# Comparing antibody edits against a Roadblock/LAMTOR2 protein

The target is a Roadblock/LAMTOR2 domain-containing protein from Aphanomyces.

Target sequence: MIEADDMAWAMLVKDLKADQGHGPLCAGIVIYDPRGNVVYEEGWFREETSFEAKAAMFAVLADVVLARTHRIDLDGHVFHVVENVYGNLCAVGRRRKMGLISQRFPSGILVAVFRYPYSLQTAVPVVAKLGRRLRS

Starting antibody Fv, with its heavy chain (HC) and light chain (LC) each numbered sequentially: VH: QVQLVQSGAEVKKPGSSVKVSCKASGYTFTDYSISWVRQAPGQGLEYLGYIVISQDYANYNDKFKGRVTITADKSTSTAYMELSSLRSEDTAVYYCARLESEKSAASLDVWGQGTMVTVSS VL: DVVMTQSPLSLPVTLGQPASISCRSSQSLWDSSGNSFLYWFQQRPGQSPRRLIYKASNRDSGVPDRFSGSGSGTDFTLKISRVEAEDVGVYYCMQGRRTPFTFGQGTKLEIK

In silico complex, binder last:
Amino acid sequence: MIEADDMAWAMLVKDLKADQGHGPLCAGIVIYDPRGNVVYEEGWFREETSFEAKAAMFAVLADVVLARTHRIDLDGHVFHVVENVYGNLCAVGRRRKMGLISQRFPSGILVAVFRYPYSLQTAVPVVAKLGRRLRS
Amino acid sequence: QVQLVQSGAEVKKPGSSVKVSCKASGYTFTDYSISWVRQAPGQGLEYLGYIVISQDYANYNDKFKGRVTITADKSTSTAYMELSSLRSEDTAVYYCARLESEKSAASLDVWGQGTMVTVSS
Amino acid sequence: DVVMTQSPLSLPVTLGQPASISCRSSQSLWDSSGNSFLYWFQQRPGQSPRRLIYKASNRDSGVPDRFSGSGSGTDFTLKISRVEAEDVGVYYCMQGRRTPFTFGQGTKLEIK
Repeated sequence: MIEADDMAWAMLVKDLKADQGHGPLCAGIVIYDPRGNVVYEEGWFREETSFEAKAAMFAVLADVVLARTHRIDLDGHVFHVVENVYGNLCAVGRRRKMGLISQRFPSGILVAVFRYPYSLQTAVPVVAKLGRRLRS
Repeated sequence: QVQLVQSGAEVKKPGSSVKVSCKASGYTFTDYSISWVRQAPGQGLEYLGYIVISQDYANYNDKFKGRVTITADKSTSTAYMELSSLRSEDTAVYYCARLESEKSAASLDVWGQGTMVTVSS
Repeated sequence: DVVMTQSPLSLPVTLGQPASISCRSSQSLWDSSGNSFLYWFQQRPGQSPRRLIYKASNRDSGVPDRFSGSGSGTDFTLKISRVEAEDVGVYYCMQGRRTPFTFGQGTKLEIK
């Protein structure tokens, strides 16, 4: 039996995978609960990141630890933080080949990655819209 | 061969603290998390938490969050669990276990021999 | 917390006969990748637990093929096709999807 939470997340994040001119917008999605459990993941996060890397990323994203770092390291994939507004964060990887966006909401954290030729300019509005919906 | 060897049995008074060690060998210590699980006499298993050693990040069962501290020393390949404000209900065998993950899932593939902690008035 | 409920809690069995242990979770352990994050452990008398089954149905290395796991979502079963004397002990299911990871109460298997 498919769990209702997984189905609900898959429906909620479908717009993050919409084609915005260069194939699906987001290459990977992970969603944390308040304890740092991965309650949903797909794509790049499921295929290219370890449990430990995602746990460490949660620690960075969840609390005051964000003030102590300007980068996120996911198994050697390094993202440099460009902007962080109360835990709503965007970051870029080497040569801007990848970007990472996180959004806090009351019951968790949403994280999405995208690849070139998409940019923060295109991806942030889409991911932030979902973030606002999850906060409402 | 992967092995977790724990410190010896302890007898403690209520209100005190205990720190149990777990020395790992046979693998790269920083590549895996270490979990702690306890078992009261004649009872089942209860999860305490884990540490991501490479990131020095610990996650705790909320039931114990105010009393349990999990740490690791990379130089000695040793993990520690400290439980404070001990009560008689904390009498149990305490196990460390290596956390084996497959991407987003985790389980306990190698266990230490256990450390009996007795709390008596 | 995810509550894990085992049945039976005591399982007397005749040597050579099959045994079956049920485990139910209060929340689904399934994800969209098709995995169920349910694990089975054996604890022989006086020993540490040993993992037998990972992700509901996969036997660990060195586990006899008389042990099999099945189920998905919330309902899971561990089967022993032909019980041997060395199978005496307590069997636990564990969910590994949500922290804190939680165990069933245990099923004590005995030879009658």

However plausible they look, the structures and binding effects here are computed predictions, not measurements.

## Loop contacts with target R35, E41 and R46

LC P100, in CDR-L3, just grazes target R35. What follows from changing P to W at position 100?

Prediction: The variant ranks far worse than the start and has no reliable pose. Proline's ring may shape the loop, or tryptophan may be too bulky here.

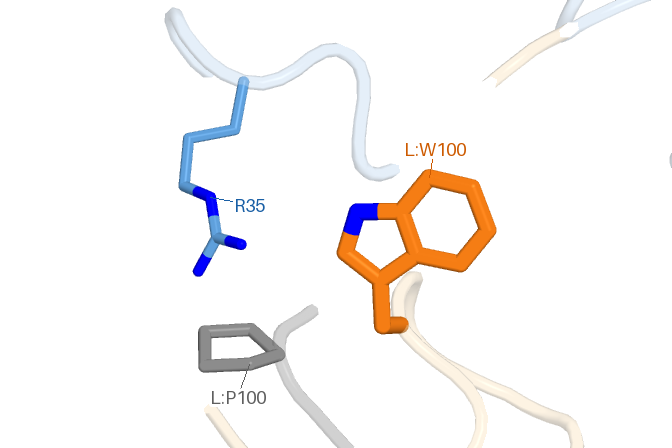
P to W at LC position 100, with the old side chain gray, the new one orange and target R35 blue. Here and below, any dashes link polar atoms that lie close in one sampled model; the text goes by what most predictions agree on, which may be fewer bonds.

In CDR-H3, HC S104 hydrogen-bonds to target E41. How does S to G at position 104 fare?

Prediction: This edit is predicted to impair binding, and the pose is uncertain. Glycine has no hydroxyl to offer the carboxylate, which probably explains the cost.

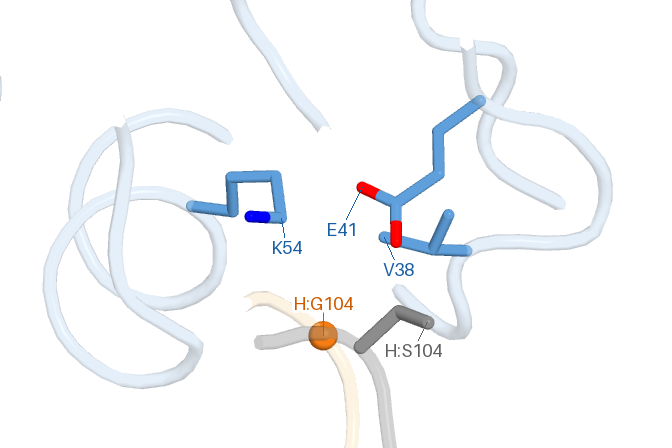
S to G at HC position 104, with target V38, E41 and K54.

LC S33, in CDR-L1, makes only marginal contact with target R46. What does S to R at position 33 do?

Prediction: It ranks worse, so the start remains the best design so far. No clear pose emerges, but repulsion between the arginines is a plausible cause.

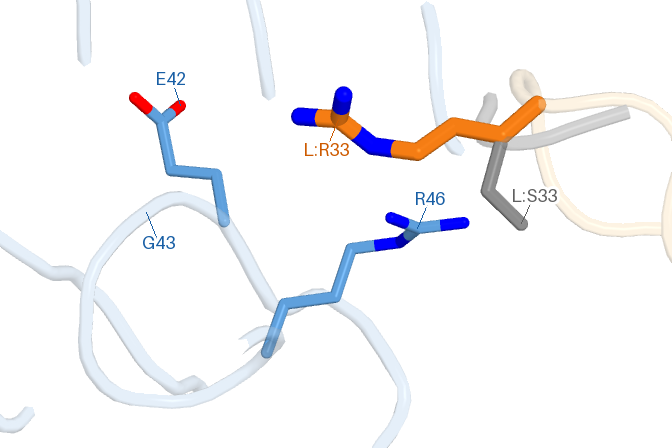
S to R at LC position 33, with target E42, G43 and R46.

## The target helix from F51 to A59

HC Y50, in CDR-H2, rests against target F51. How does Y to L at position 50 compare?

Prediction: Leucine ranks far worse, and its contacts cannot be assigned. Hydrophobicity alone seems insufficient here, where F51 may need a broad aromatic partner.

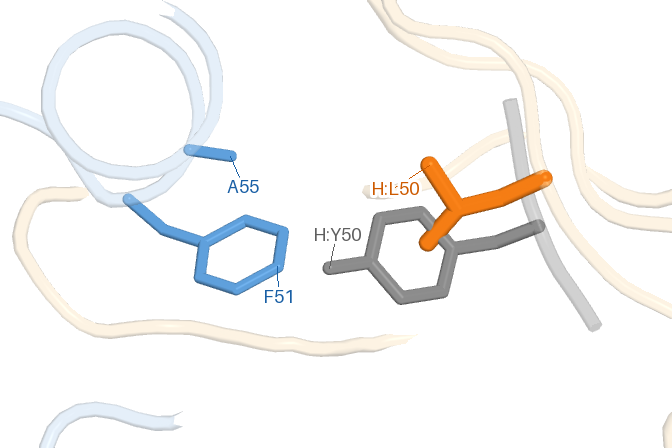
Y to L at HC position 50, with target F51 and A55.

HC S33, in CDR-H1, scarcely reaches target E52. What is the effect of S to L at position 33?

Prediction: The variant ranks better and becomes the best design so far. HC L33 lies against target F51 and E52, probably filling space that serine leaves open. Its neighbours adjust: HC V52 shifts from target E52 to A55 and A56, HC Y57 shifts from target A55 to F58, and HC L99 loses contact with F51.

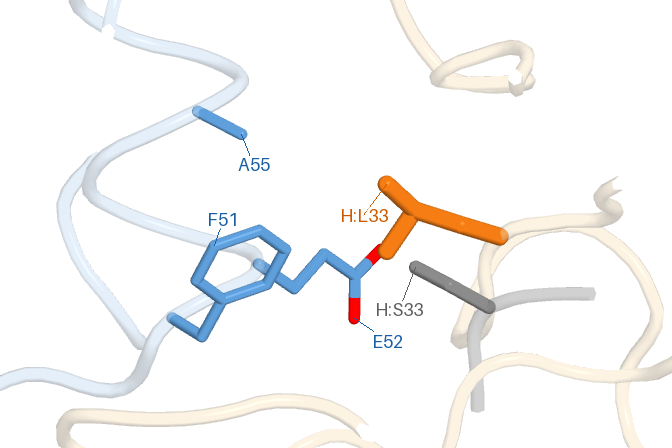
S to L at HC position 33, with target F51, E52 and A55.

The backbone of HC E102, in CDR-H3, hydrogen-bonds to the backbone of target F51. What comes of E to N at position 102?

Prediction: This step is predicted to impair binding severely and yields no dependable pose. Asparagine could make the same backbone bond, so that contact does not explain the loss.

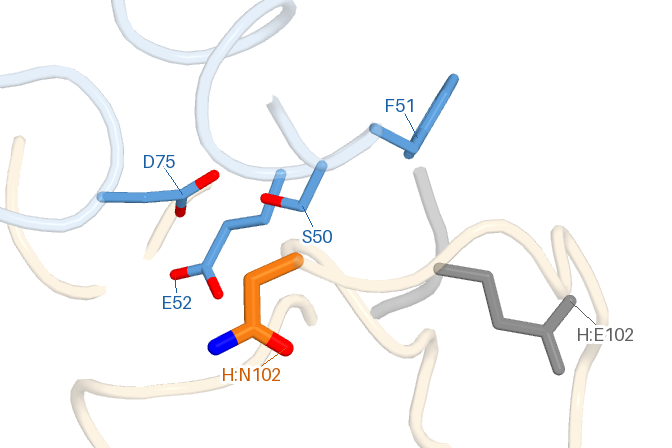
E to N at HC position 102, laid onto the earlier design's pose, with target S50, F51, E52 and D75.

HC Y57, in CDR-H2, leans on target F58 and A59. Where does Y to S at position 57 rank?

Prediction: It ranks worse than the best design so far. The pose is unsettled, but serine is probably too small and polar to cover this nonpolar patch.

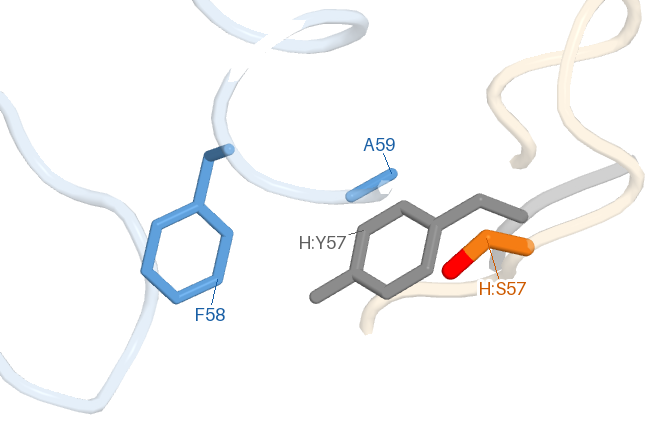
Y to S at HC position 57, with target F58 and A59.

HC E102 has its main-chain bond to target F51. What happens with E to L at position 102?

Prediction: Leucine also ranks far worse, with no trustworthy pose. Since polar and nonpolar replacements both fare badly, glutamate's charge may matter, perhaps by supporting the loop's shape.

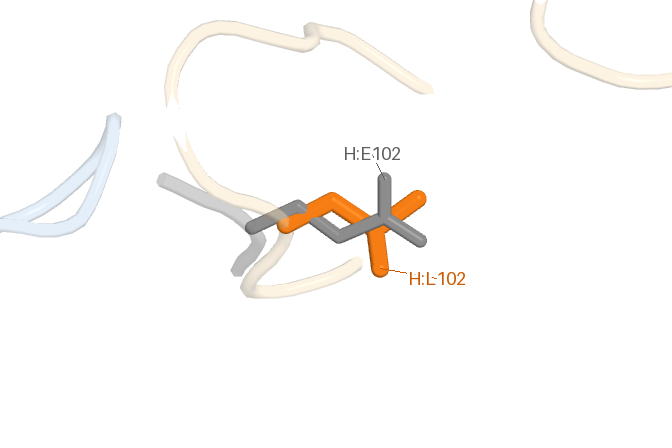
Close-up of E to L at HC position 102.

HC L33 sits against target F51 and E52. How does L to N at position 33 turn out?

Prediction: The design ranks far worse and cannot be placed reliably, so leucine stays. Asparagine is similar in size but polar, suggesting that this site favors nonpolar bulk.

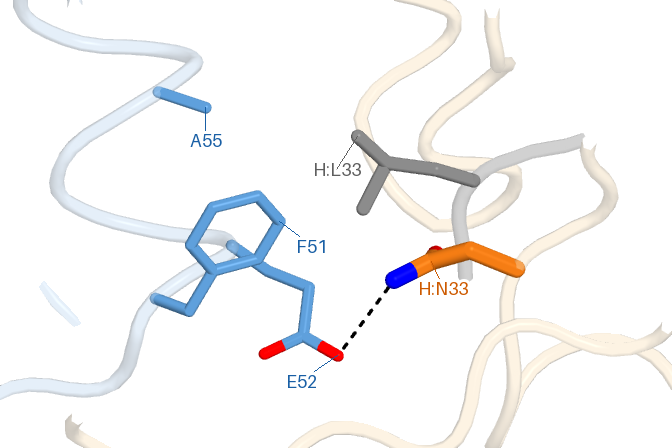
L to N at HC position 33, with target F51, E52 and A55.

HC Y57 covers target F58 and A59. What results from Y to K at position 57?

Prediction: Lysine is predicted to impair binding. It keeps the A59 contact and forms a salt bridge with target D63, while HC L99 regains target F51. Contact with F58 disappears, however, and the new charge pair apparently cannot make up for the missing ring.

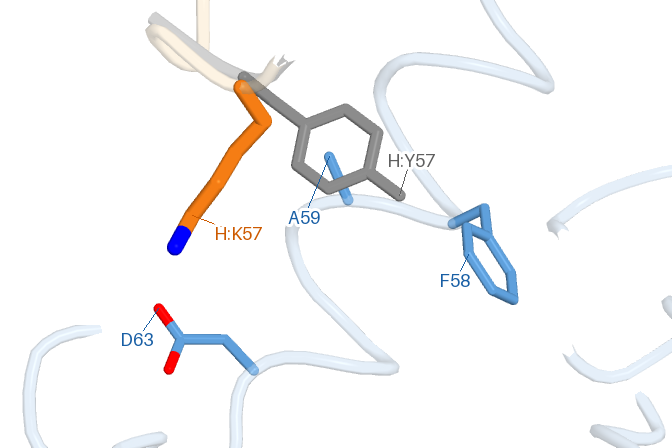
Y to K at HC position 57, with target F58, A59 and D63.

## CDR3 contacts around target E47 and N37

HC K103, in CDR-H3, lies along target E47, E48 and T49 and hydrogen-bonds to the E47 backbone. Its own backbone bonds to target K54 and the F51 backbone. What does K to P at position 103 do?

Prediction: It ranks far worse, leaving no convincing pose. Proline lacks a backbone NH, constrains the loop and removes lysine's long reach, any of which could disrupt this network.

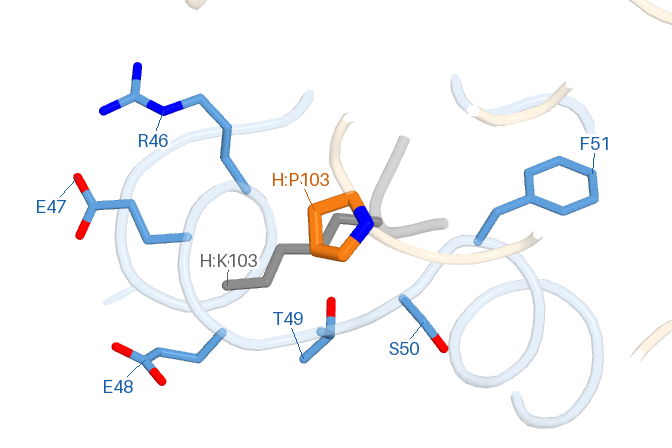
K to P at HC position 103, with target R46 through F51.

LC R98, in CDR-L3, lightly brushes target D33, N37 and V39. How does R to I at position 98 fare?

Prediction: The edit is predicted to impair binding greatly, and the new contacts are uncertain. Such faint original contacts hardly explain this, though arginine's charge may suit the acidic surface nearby.

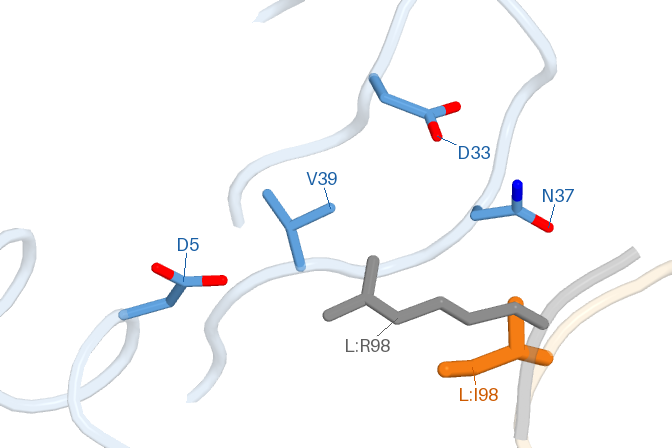
R to I at LC position 98, with target D5, D33, N37 and V39.

## Beside the rings of target F58 and F51

HC Y57 meets target F58 and A59. What follows from Y to F at position 57?

Prediction: Phenylalanine ranks better and is carried forward with HC L33. It retains the F58 and A59 contacts, and HC L99 returns to target F51. That return also occurs with lysine, so the likelier lesson is that this patch prefers an aromatic ring without a polar hydroxyl.

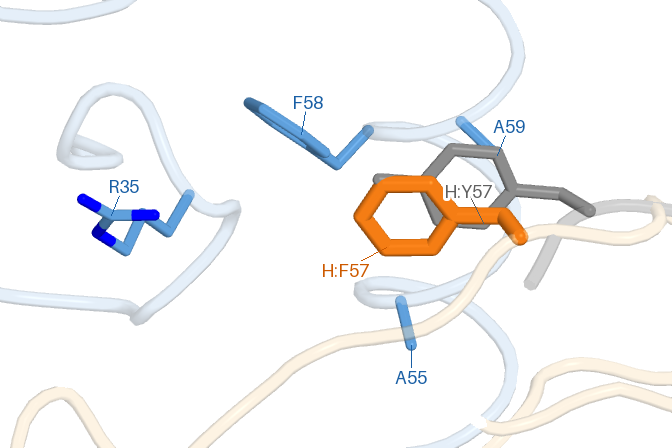
Y to F at HC position 57, with target R35, A55, F58 and A59.

HC A105, in CDR-H3, has no consistent contact with the target. What is the effect of A to G at position 105?

Prediction: This step is predicted to improve binding and joins the best design so far. Glycine only skims target F51. HC S101 now rests against target E52 and bonds to its backbone instead of its side chain, while the main-chain bond to F51 passes from HC K103 to HC E102. Glycine's flexibility may let the loop settle more comfortably against the helix.

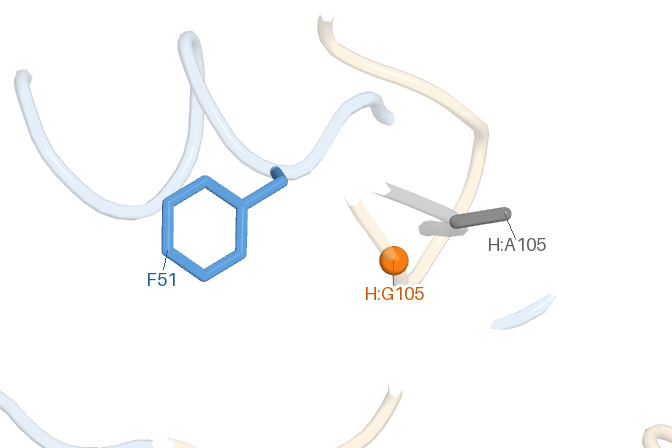
A to G at HC position 105, with target F51.

## The target loop from R35 to N37

HC N59, in CDR-H2, hydrogen-bonds to target N37 and the backbone of target R35. Where does N to Y at position 59 rank?

Prediction: Tyrosine ranks far worse, so asparagine stays. HC Y59 finds no lasting target contact, and LC W30 loses its backbone bond to target R46. The large ring probably cannot reproduce the compact amide's hydrogen bonds.

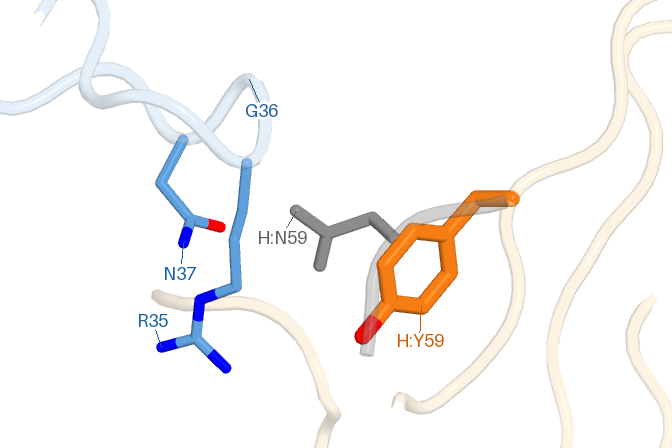
N to Y at HC position 59, with target R35, G36 and N37.

## The whole interface

The best design overall combines S to L at HC position 33, Y to F at HC position 57 and A to G at HC position 105. It ranks far better than the start, and its interface is predicted with confidence.

Final sequence: VH: QVQLVQSGAEVKKPGSSVKVSCKASGYTFTDYLISWVRQAPGQGLEYLGYIVISQDFANYNDKFKGRVTITADKSTSTAYMELSSLRSEDTAVYYCARLESEKSGASLDVWGQGTMVTVSS VL: DVVMTQSPLSLPVTLGQPASISCRSSQSLWDSSGNSFLYWFQQRPGQSPRRLIYKASNRDSGVPDRFSGSGSGTDFTLKISRVEAEDVGVYYCMQGRRTPFTFGQGTKLEIK

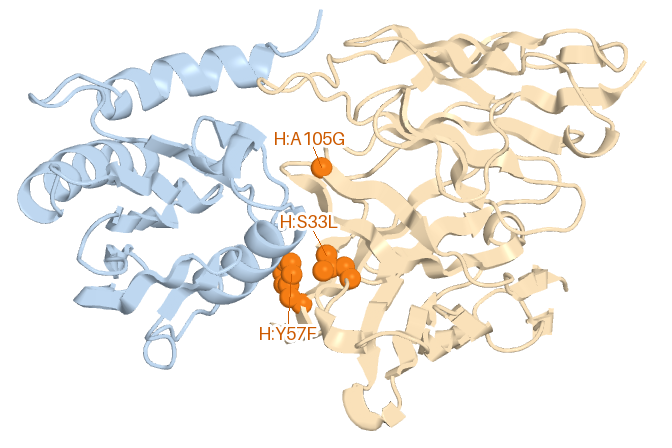
The final complex, with the target pale blue, the binder pale orange and the side chains that differ from the start as orange spheres.

The predictions favor nonpolar cover for the target helix. Target F51 is central, surrounded by HC L33, Y50, L99 and A106 and by LC T99 and F101. Leucine suits HC position 33, tyrosine suits HC position 50, and phenylalanine suits HC position 57, against target F58 and A59.

Around this core, they favor compact hydrogen-bonding side chains, with HC N59 facing target R35 and N37 and HC S104 facing target E41, along with flexibility at HC G105. They also favor keeping HC E102, HC K103 and LC R98, the last of which forms a salt bridge with target D6 in the final model.

The edits they disfavor put polar residues at HC positions 33 or 57, remove the ring at HC position 50, introduce proline at HC position 103, add large rings at HC position 59 or LC position 100, or place arginine at LC position 33 beside target R46.